The target is the bacterial enzyme 6-carboxy-5,6,7,8-tetrahydropterin synthase.

Target sequence: MHTSITKSFRFDASHLLEWHAGACANLHGHGYRVEVTVIGEPDDNGIVLDFDEIDQIVTSEVIEALDHTHLNDLIENPTAELIAAWIFEKLAKSLAGLAAVRIYESPDTWAEVRG

Starting minibinder sequence: MRRLSRKEREDLVNLFFNIRGVFYYSRSKGLDFKELAIEWILANLGYLLDYAGITEKDLDRVFEGGDAEEAIEYLRENYPRLRPFYERWEAWR

Predicted complex (target, then binder):
């Protein structure tokens, strides 16, 4: 019936929670893990969407934009929730069947946006 | 040496994420990475420098190259007490 597939990606970036004089104290760096989930019906070859296609789209539209950056330059309030939302909005235009974006700031915690 | 709390252990793992984070921020804002990194460490990790075996003078040497990856490697090579936290950081990223 409907099948979901997920591909994982990583990027490192910084963000500020709040701006102060000597902003250094509120500056945080994270290694982010991002899971992108596509849902659909498998085609005649049993494929929902080619993983290489997902990889190329997400890398070019998201990872290259975010990796090694200060996120506040791109995203106004870069909480995990709003980073995930930004990623979802970015990919929705080019990934047919985009169902979810999940982002981890640590192994145990994540935020997820669902379509 | 003393037993570290969960928060202290997390702070030492996060040192490596934050060295990179300071670099990205400094590049974004056209600020001096070395000055900002030392300021960040003193403000956020000053209380753990003795545990790590790092003096304030050492920080000049750690960041002398002006590059985040060189600073991280220097810390891994020269401060053995940081090795378990470096390994946790590397396993996550």
């Amino acid at each position: 019936m409907h099948t979901s597939i997920t591909k994982s990606f990583r990027f490192d970036a910084s963000h500020l929670l709040e701006w102060h004089a000597g902003a250094c104290a509120n500056l945080h760096g994270h290694g982010y893990r991002v899971e992108v989930t596509v849902i659909g019906e498998p085609d005649d070859n049993g494929i929902v969407l080619d993983f290489d296609e997902i990889d190329q789209i997400v890398t070019s539209e998201v990872i290259e934009a975010l990796d090694h950056t200060h996120l506040n330059d791109l995203i106004e309030n870069p909480t995990a929730e709003l980073i995930a939302a930004w990623i979802f909005e970015k990919l929705a235009k080019s990934l047919a069947g985009l169902a979810a974006v999940r982002i981890y700031e640590s192994p145990d915690t994540w935020a997820e946006v669902r379509g | 040496m003393r037993r570290l709390s969960r928060k202290e252990r997390e702070d030492l793992v996060n040192l490596f994420f934050n060295i990179r984070g300071v670099f990205y921020y400094s590049r974004s804002k056209g600020l001096d990475f070395k000055e900002l990194a030392i300021e960040w460490i003193l403000a956020n990790l000053g209380y753990l420098l003795d545990y790590a075996g790092i003096t304030e003078k050492d920080l000049d040497r750690v960041f002398e190259g002006g590059d985040a990856e060189e600073a991280i490697e220097y810390l891994r090579e020269n401060y053995p007490r940081l090795r378990p936290f470096y390994e946790r950081w590397e396993a996550w990223r």

Every structure and outcome described here was computed, and none rests on a binding measurement.

The first mutant, Arg20Ile, underperformed the starting design in silico by a wide margin. Arg20, on the binder's first helix, had formed a salt bridge with target Asp12, which isoleucine only grazed. Binder Arg93 picked up a bridge to Asp12, while binder Trp92 lost its packing on target Gly31. A branched, nonpolar side chain may be a poor neighbor for this carboxylate.

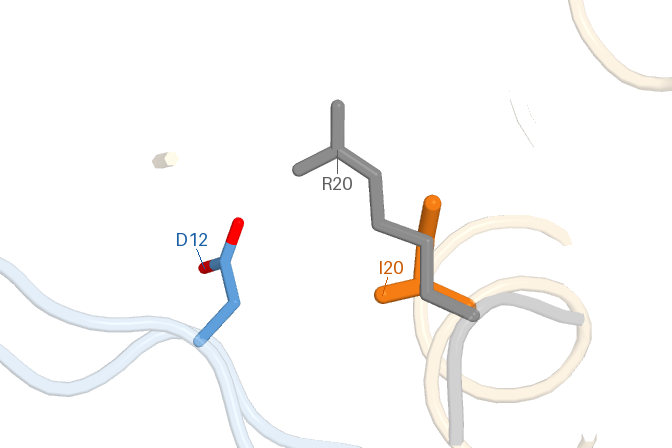
Arg20Ile beside target Asp12, with the old side chain in gray, the new one in orange and target residues in blue. The close-ups each come from a single predicted structure, whose polar contacts are dashed; a bond that most other predictions lack is treated as absent in the text.

Glu90Arg left the modelled interface about as good as before. This mutation reversed a charge on the binder's fifth helix, but neither side chain made steady contact with the target. The starting design remained the running best.

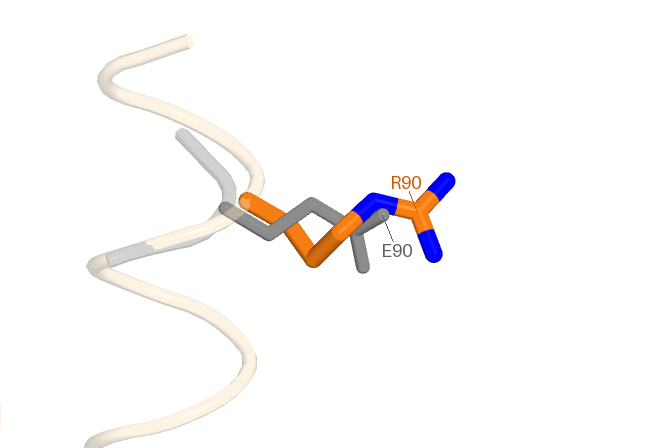
Glu90Arg, with no target residue close enough to be drawn.

With Tyr24His, the modelled interface deteriorated sharply. Tyr24, on the first helix, had rested against target Asp12, Ala13 and Ser14 on a strand and His68 and Thr69 in a loop. The mutant could not be placed on the target with confidence, so the smaller, more polar ring may have been unable to span these two segments.

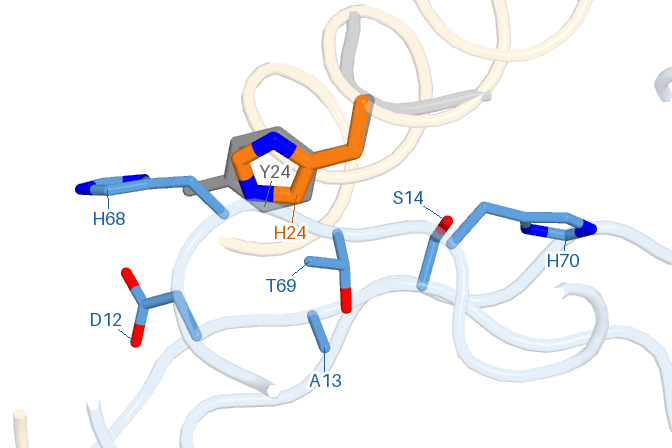
Tyr24His with target Asp12, Ala13, Ser14, His68, Thr69 and His70.

Trp40Tyr was disfavored by the calculation. From the binder's second helix, Trp40 had hydrogen bonded to the backbone at target Cys24 and Leu27 and packed against Cys24. Tyrosine kept no steady contact, and binder Val22 and Leu36 lost their packing on target Leu27 and Cys24, respectively. The indole's breadth and the position of its NH probably suited this patch better than a phenol did.

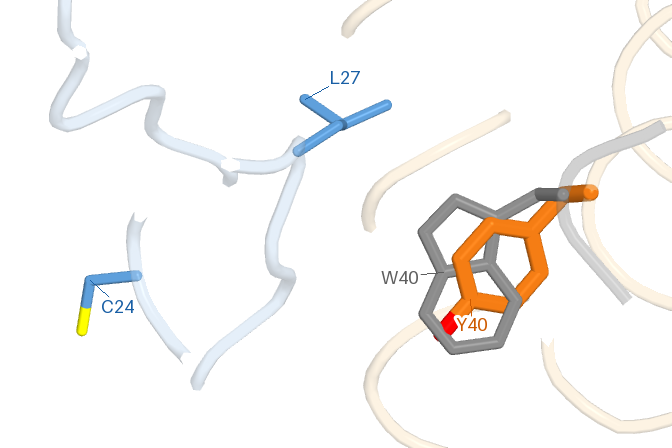
Trp40Tyr with target Cys24 and Leu27.

Leu45Ala outperformed the starting design in silico and became the running best. Neither leucine nor alanine at this second-helix position touched the target steadily, although binder Ser28 now packed against target His70. A smaller side chain may have let the helices settle differently, but the contacts do not establish a cause.

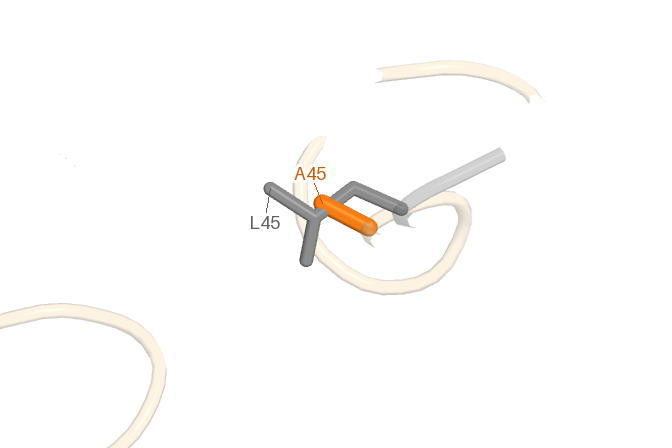
Leu45Ala, with no target residue near enough to show.

The double mutant Tyr24Asn + Asn44Trp fell far behind the running best in silico. It replaced the ring between the target's strand and loop with a short amide, and put a bulky indole on the second helix where Asn44 had only brushed target Cys24 and Ala25. No reliable binding pose emerged. Losing Tyr24 was a plausible cause, though the two effects could not be separated.

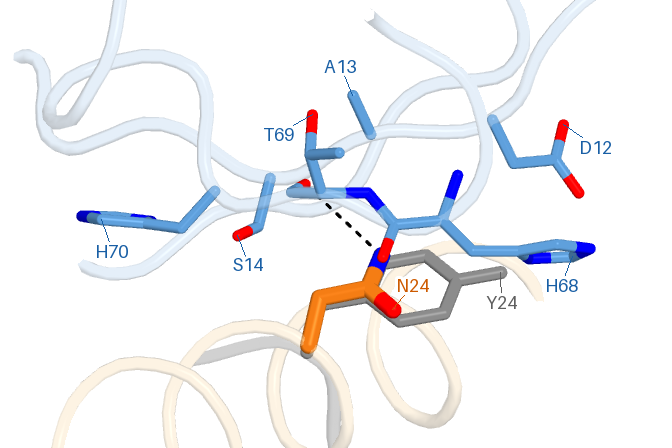
Tyr24Asn with target Asp12, Ala13, Ser14, His68, Thr69 and His70.

Tyr24Arg was expected to hurt greatly. Arginine is long and could in principle pair with target Asp12, yet the tyrosine's packing gave way to a complex with no dependable arrangement. Reach and positive charge were apparently no substitute for tyrosine here.

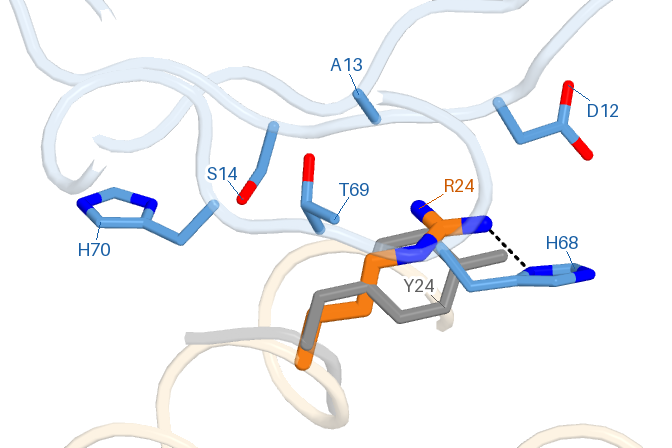
Tyr24Arg with target Asp12, Ala13, Ser14, His68, Thr69 and His70.

Arg27Lys made little difference to the modelled interaction and was not kept. Arg27, on the first helix, had hydrogen bonded to the backbone of target His68. Lysine made no lasting contact, and binder Trp92 also came away from target Arg33, which suggested that neither contact was essential.

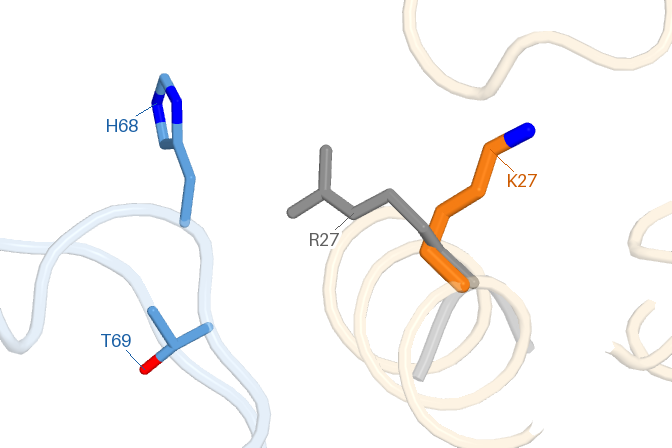
Arg27Lys with target His68 and Thr69.

The calculation strongly disfavored Val22Ile + Tyr25Asp. On the first helix, Val22 had packed on target Leu27, and Tyr25 on Leu16, Leu27 and His70. The mutant's placement was too uncertain to assign new contacts. A carboxylate facing leucines would be costly to strip of water, but the larger side chain at position 22 may also have contributed.

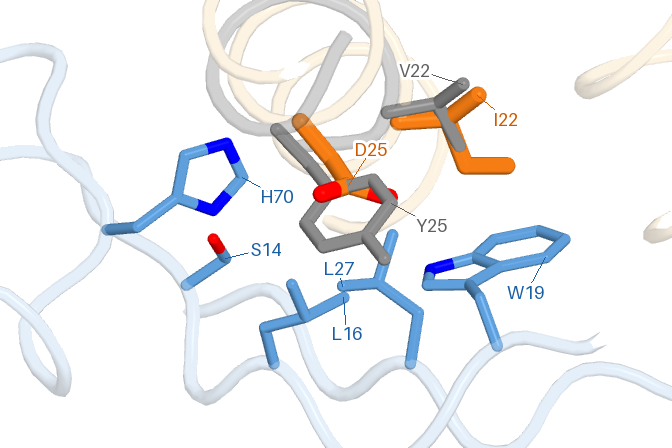
Val22Ile + Tyr25Asp with target Ser14, Leu16, Trp19, Leu27 and His70.

Tyr24Thr made the modelled interaction much weaker. Threonine touched target Ser14, His68, Thr69 and His70 but no longer reached Asp12 or Ala13. The hydrogen bonds from binder Gly21 to target Ser14 and from binder Arg27 to target His68 disappeared, as did the packing of binder Ser28 on target His70. Tyrosine therefore seemed to help seat the surrounding helix as well.

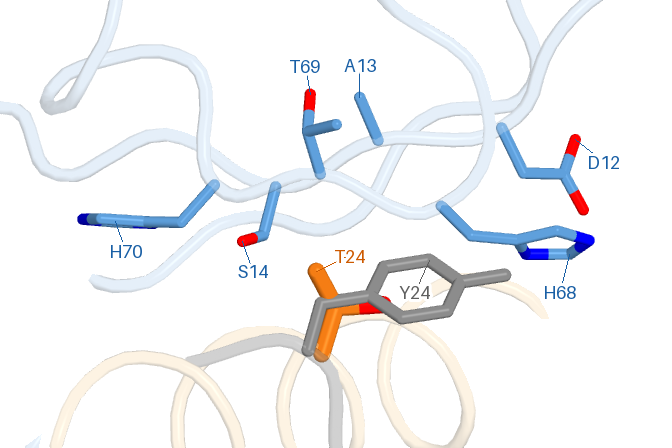
Tyr24Thr with target Asp12, Ala13, Ser14, His68, Thr69 and His70.

Arg27Met performed about as well as the running best in silico and was not carried forward. Methionine gave up the hydrogen bond to the target His68 backbone and formed no steady contact of its own. With this long, neutral side chain tolerated, the position did not appear to need a positive charge.

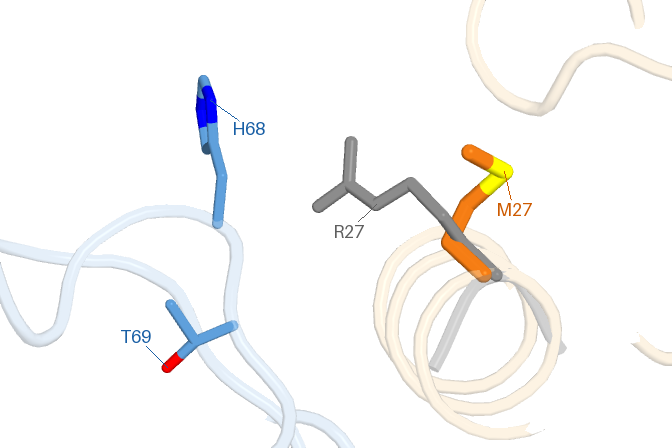
Arg27Met with target His68 and Thr69.

When Tyr25Ala was tried, the modelled interface deteriorated. Alanine still touched target Leu27 and His70 but lost Leu16, and the salt bridge between binder Lys29 and target Asp73 also vanished. A methyl group probably covered too little of the nonpolar surface that the ring had occupied.

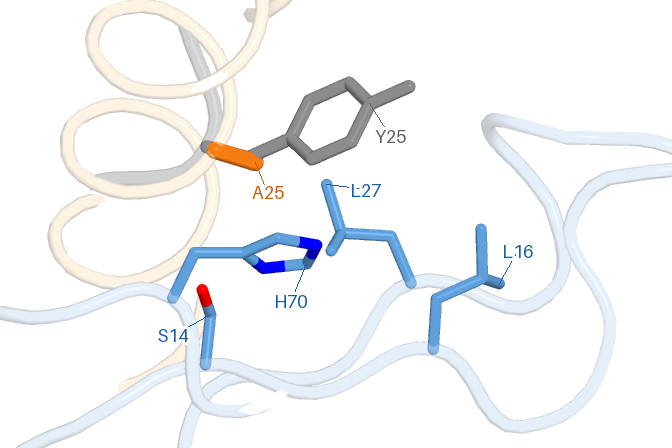
Tyr25Ala with target Ser14, Leu16, Leu27 and His70.

Arg20Lys + Lys29Glu was favored by the calculation, and both first-helix mutations joined Leu45Ala in the running best. Lys20 only skimmed target Asp12 and His68, losing the arginine's salt bridge, while Glu29 replaced a bridge to target Asp73 with a nearby like charge. Those changes alone would not explain a gain.

Elsewhere, binder Tyr24 acquired a hydrogen bond to target Asp12, and binder Trp92 shifted its packing from target Arg33 to Arg10. Lysine may have left Asp12 free for the tyrosine while keeping the surroundings polar, as isoleucine could not. Neither mutation was tested alone, so neither could be given the credit.

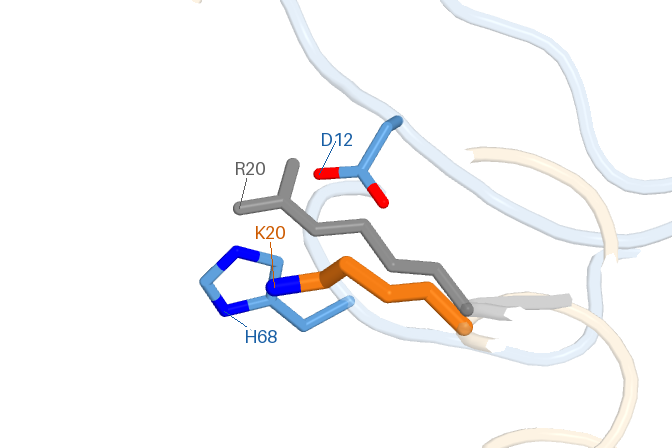
Arg20Lys with target Asp12 and His68.

Asn14Asp was expected neither to help nor to hurt, and the running best stood. This first-helix position had no steady target contact as either an amide or a carboxylate, consistent with its tolerance of the added charge.

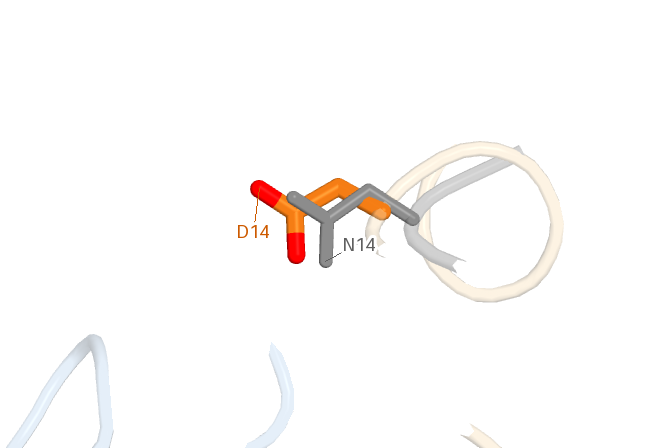
Asn14Asp, with no target residue close enough to appear.

With Arg27Ala, the modelled interaction got weaker. The hydrogen bond to the target His68 backbone was lost, and binder Leu36 left target Cys24. Binder Trp92 moved from target Arg10 toward Arg33 and Tyr104. Lysine and methionine had lost the same hydrogen bond without penalty, so side-chain length may have mattered more, although they were tested on an earlier running best.

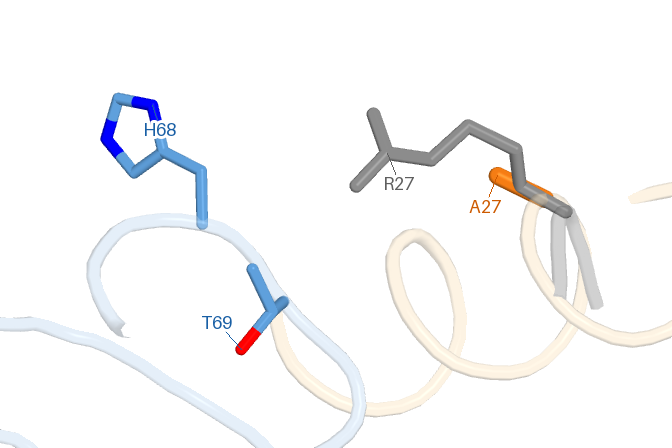
Arg27Ala with target His68 and Thr69.

Glu90Arg, now made on a binder carrying Leu45Ala + Arg20Lys + Lys29Glu, outperformed the running best in silico and was kept. Position 90 still had no steady target contact. However, binder Tyr24 gained a hydrogen bond to target His68, binder Trp92 packed on target Phe11, and binder Arg93 formed a salt bridge with target Asp12. The effect was presumably indirect, perhaps through repositioning of the binder's C-terminal end. The same mutation had been neutral earlier, so its value appeared to depend on the surrounding sequence.

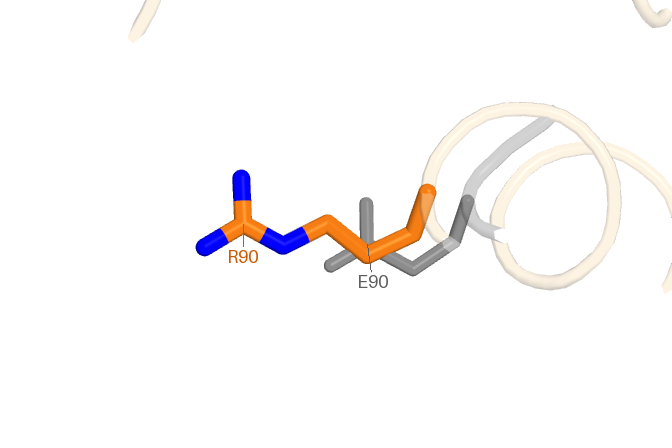
Glu90Arg in the updated binder, with no target residue within drawing range.

Phe17Asn + Tyr25Ile underperformed badly in silico. It removed aromatic rings at separate points on the first helix: Phe17 had lain against target Asp12, His30 and Gly31, and Tyr25 against Leu16, Leu27 and His70. No trustworthy pose was found. Both losses could have reduced packing, and their shares remained unknown.

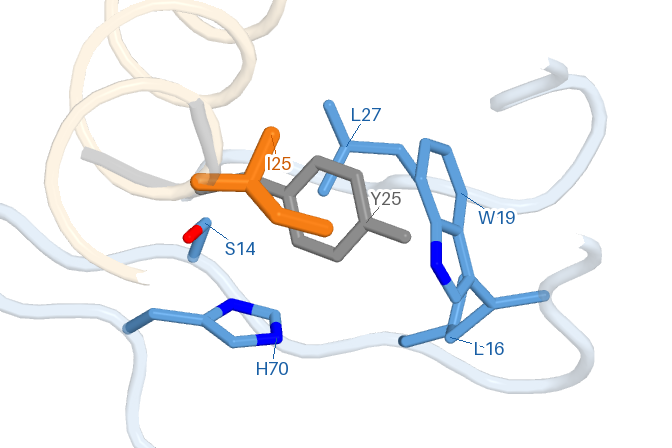
Tyr25Ile with target Ser14, Leu16, Trp19, Leu27 and His70.

For Tyr24Phe + Ser28Phe, the modelled interface deteriorated severely. Phe24 kept much of the tyrosine's packing but lost target Thr69 and His70, along with the hydrogen bonds to Asp12 and His68. Phe28 packed on target His70 and Asp73 but could not replace the serine's hydrogen bond to Asp73. Either loss of a hydroxyl might have been responsible.

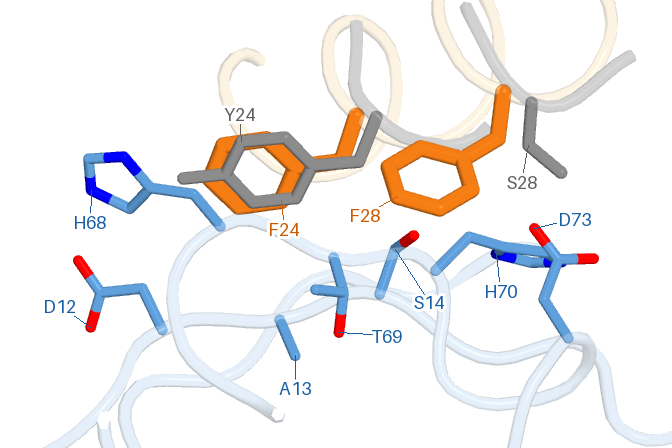
Tyr24Phe + Ser28Phe with target Asp12, Ala13, Ser14, His68, Thr69, His70 and Asp73.

Tyr24Phe alone was also heavily disfavored by the calculation. The ring retained its packing except on target His70, but the hydrogen bonds to Asp12 and His68 were gone. As in the double mutant, binder Phe17 lost target Asp12, and binder Trp92 traded target Arg10 and Phe11 for Pro107. A salt bridge from binder Lys20 to Asp12 did not compensate. Removing the tyrosine hydroxyl was thus enough for a large predicted loss, leaving the effect of Ser28Phe unresolved.

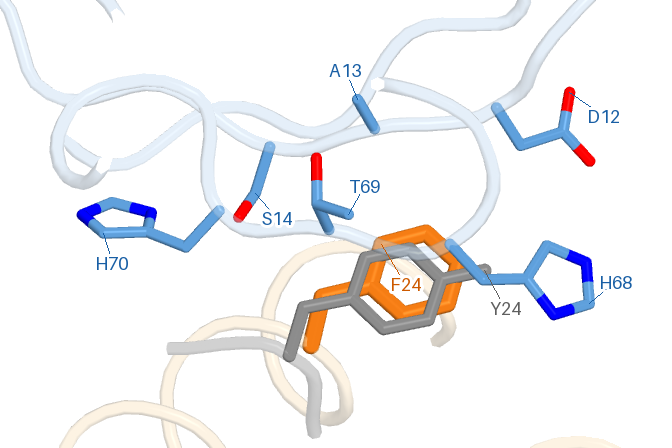
Tyr24Phe with target Asp12, Ala13, Ser14, His68, Thr69 and His70.

The best design overall carried Arg20Lys + Lys29Glu + Leu45Ala + Glu90Arg. It far outperformed the starting design in silico, and its interface was predicted with confidence.

Final sequence: MRRLSRKEREDLVNLFFNIKGVFYYSRSEGLDFKELAIEWILANAGYLLDYAGITEKDLDRVFEGGDAEEAIEYLRENYPRLRPFYERWRAWR

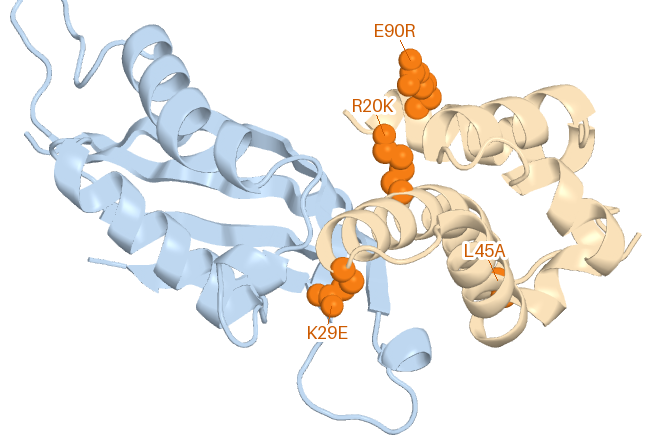
The final complex, with the target in pale blue, the binder in pale orange and side chains that differ from the start as orange spheres.

Above all, the predictions favored tyrosine at binder position 24, with its ring between the target's Asp12 to Ser14 strand and His68 to His70 loop and its hydroxyl available to Asp12 and His68. Every replacement tried, even phenylalanine, was strongly disfavored. They also favored a large side chain such as Tyr25 over target Leu16, Leu27 and His70, and tryptophan at position 40 against Cys24 and Leu27. Position 27 appeared to need length more than charge, and position 20 accommodated arginine or lysine but not isoleucine.

The modelled interface also drew on binder Phe17 against target His30 and Gly31, and on hydrogen bonds from binder Asn18, Gly21 and Ser28 to target Gly29, Ser14 and Asp73, respectively. Binder Trp92 lay along target Arg10, Phe11, Gly31 and Tyr32, and binder Arg93 paired with target Asp12 and Asp67. None of these binder positions was mutated alone, so their requirements were less certain.

The calculations argued against shrinking the aromatic anchors, cutting position 27 back to alanine, or preserving salt bridges at the expense of the Tyr24 hydrogen bonds. With those anchors intact, the predicted gains came from Ala45 and Arg90, away from direct contact, and from Lys20 and Glu29 taken together.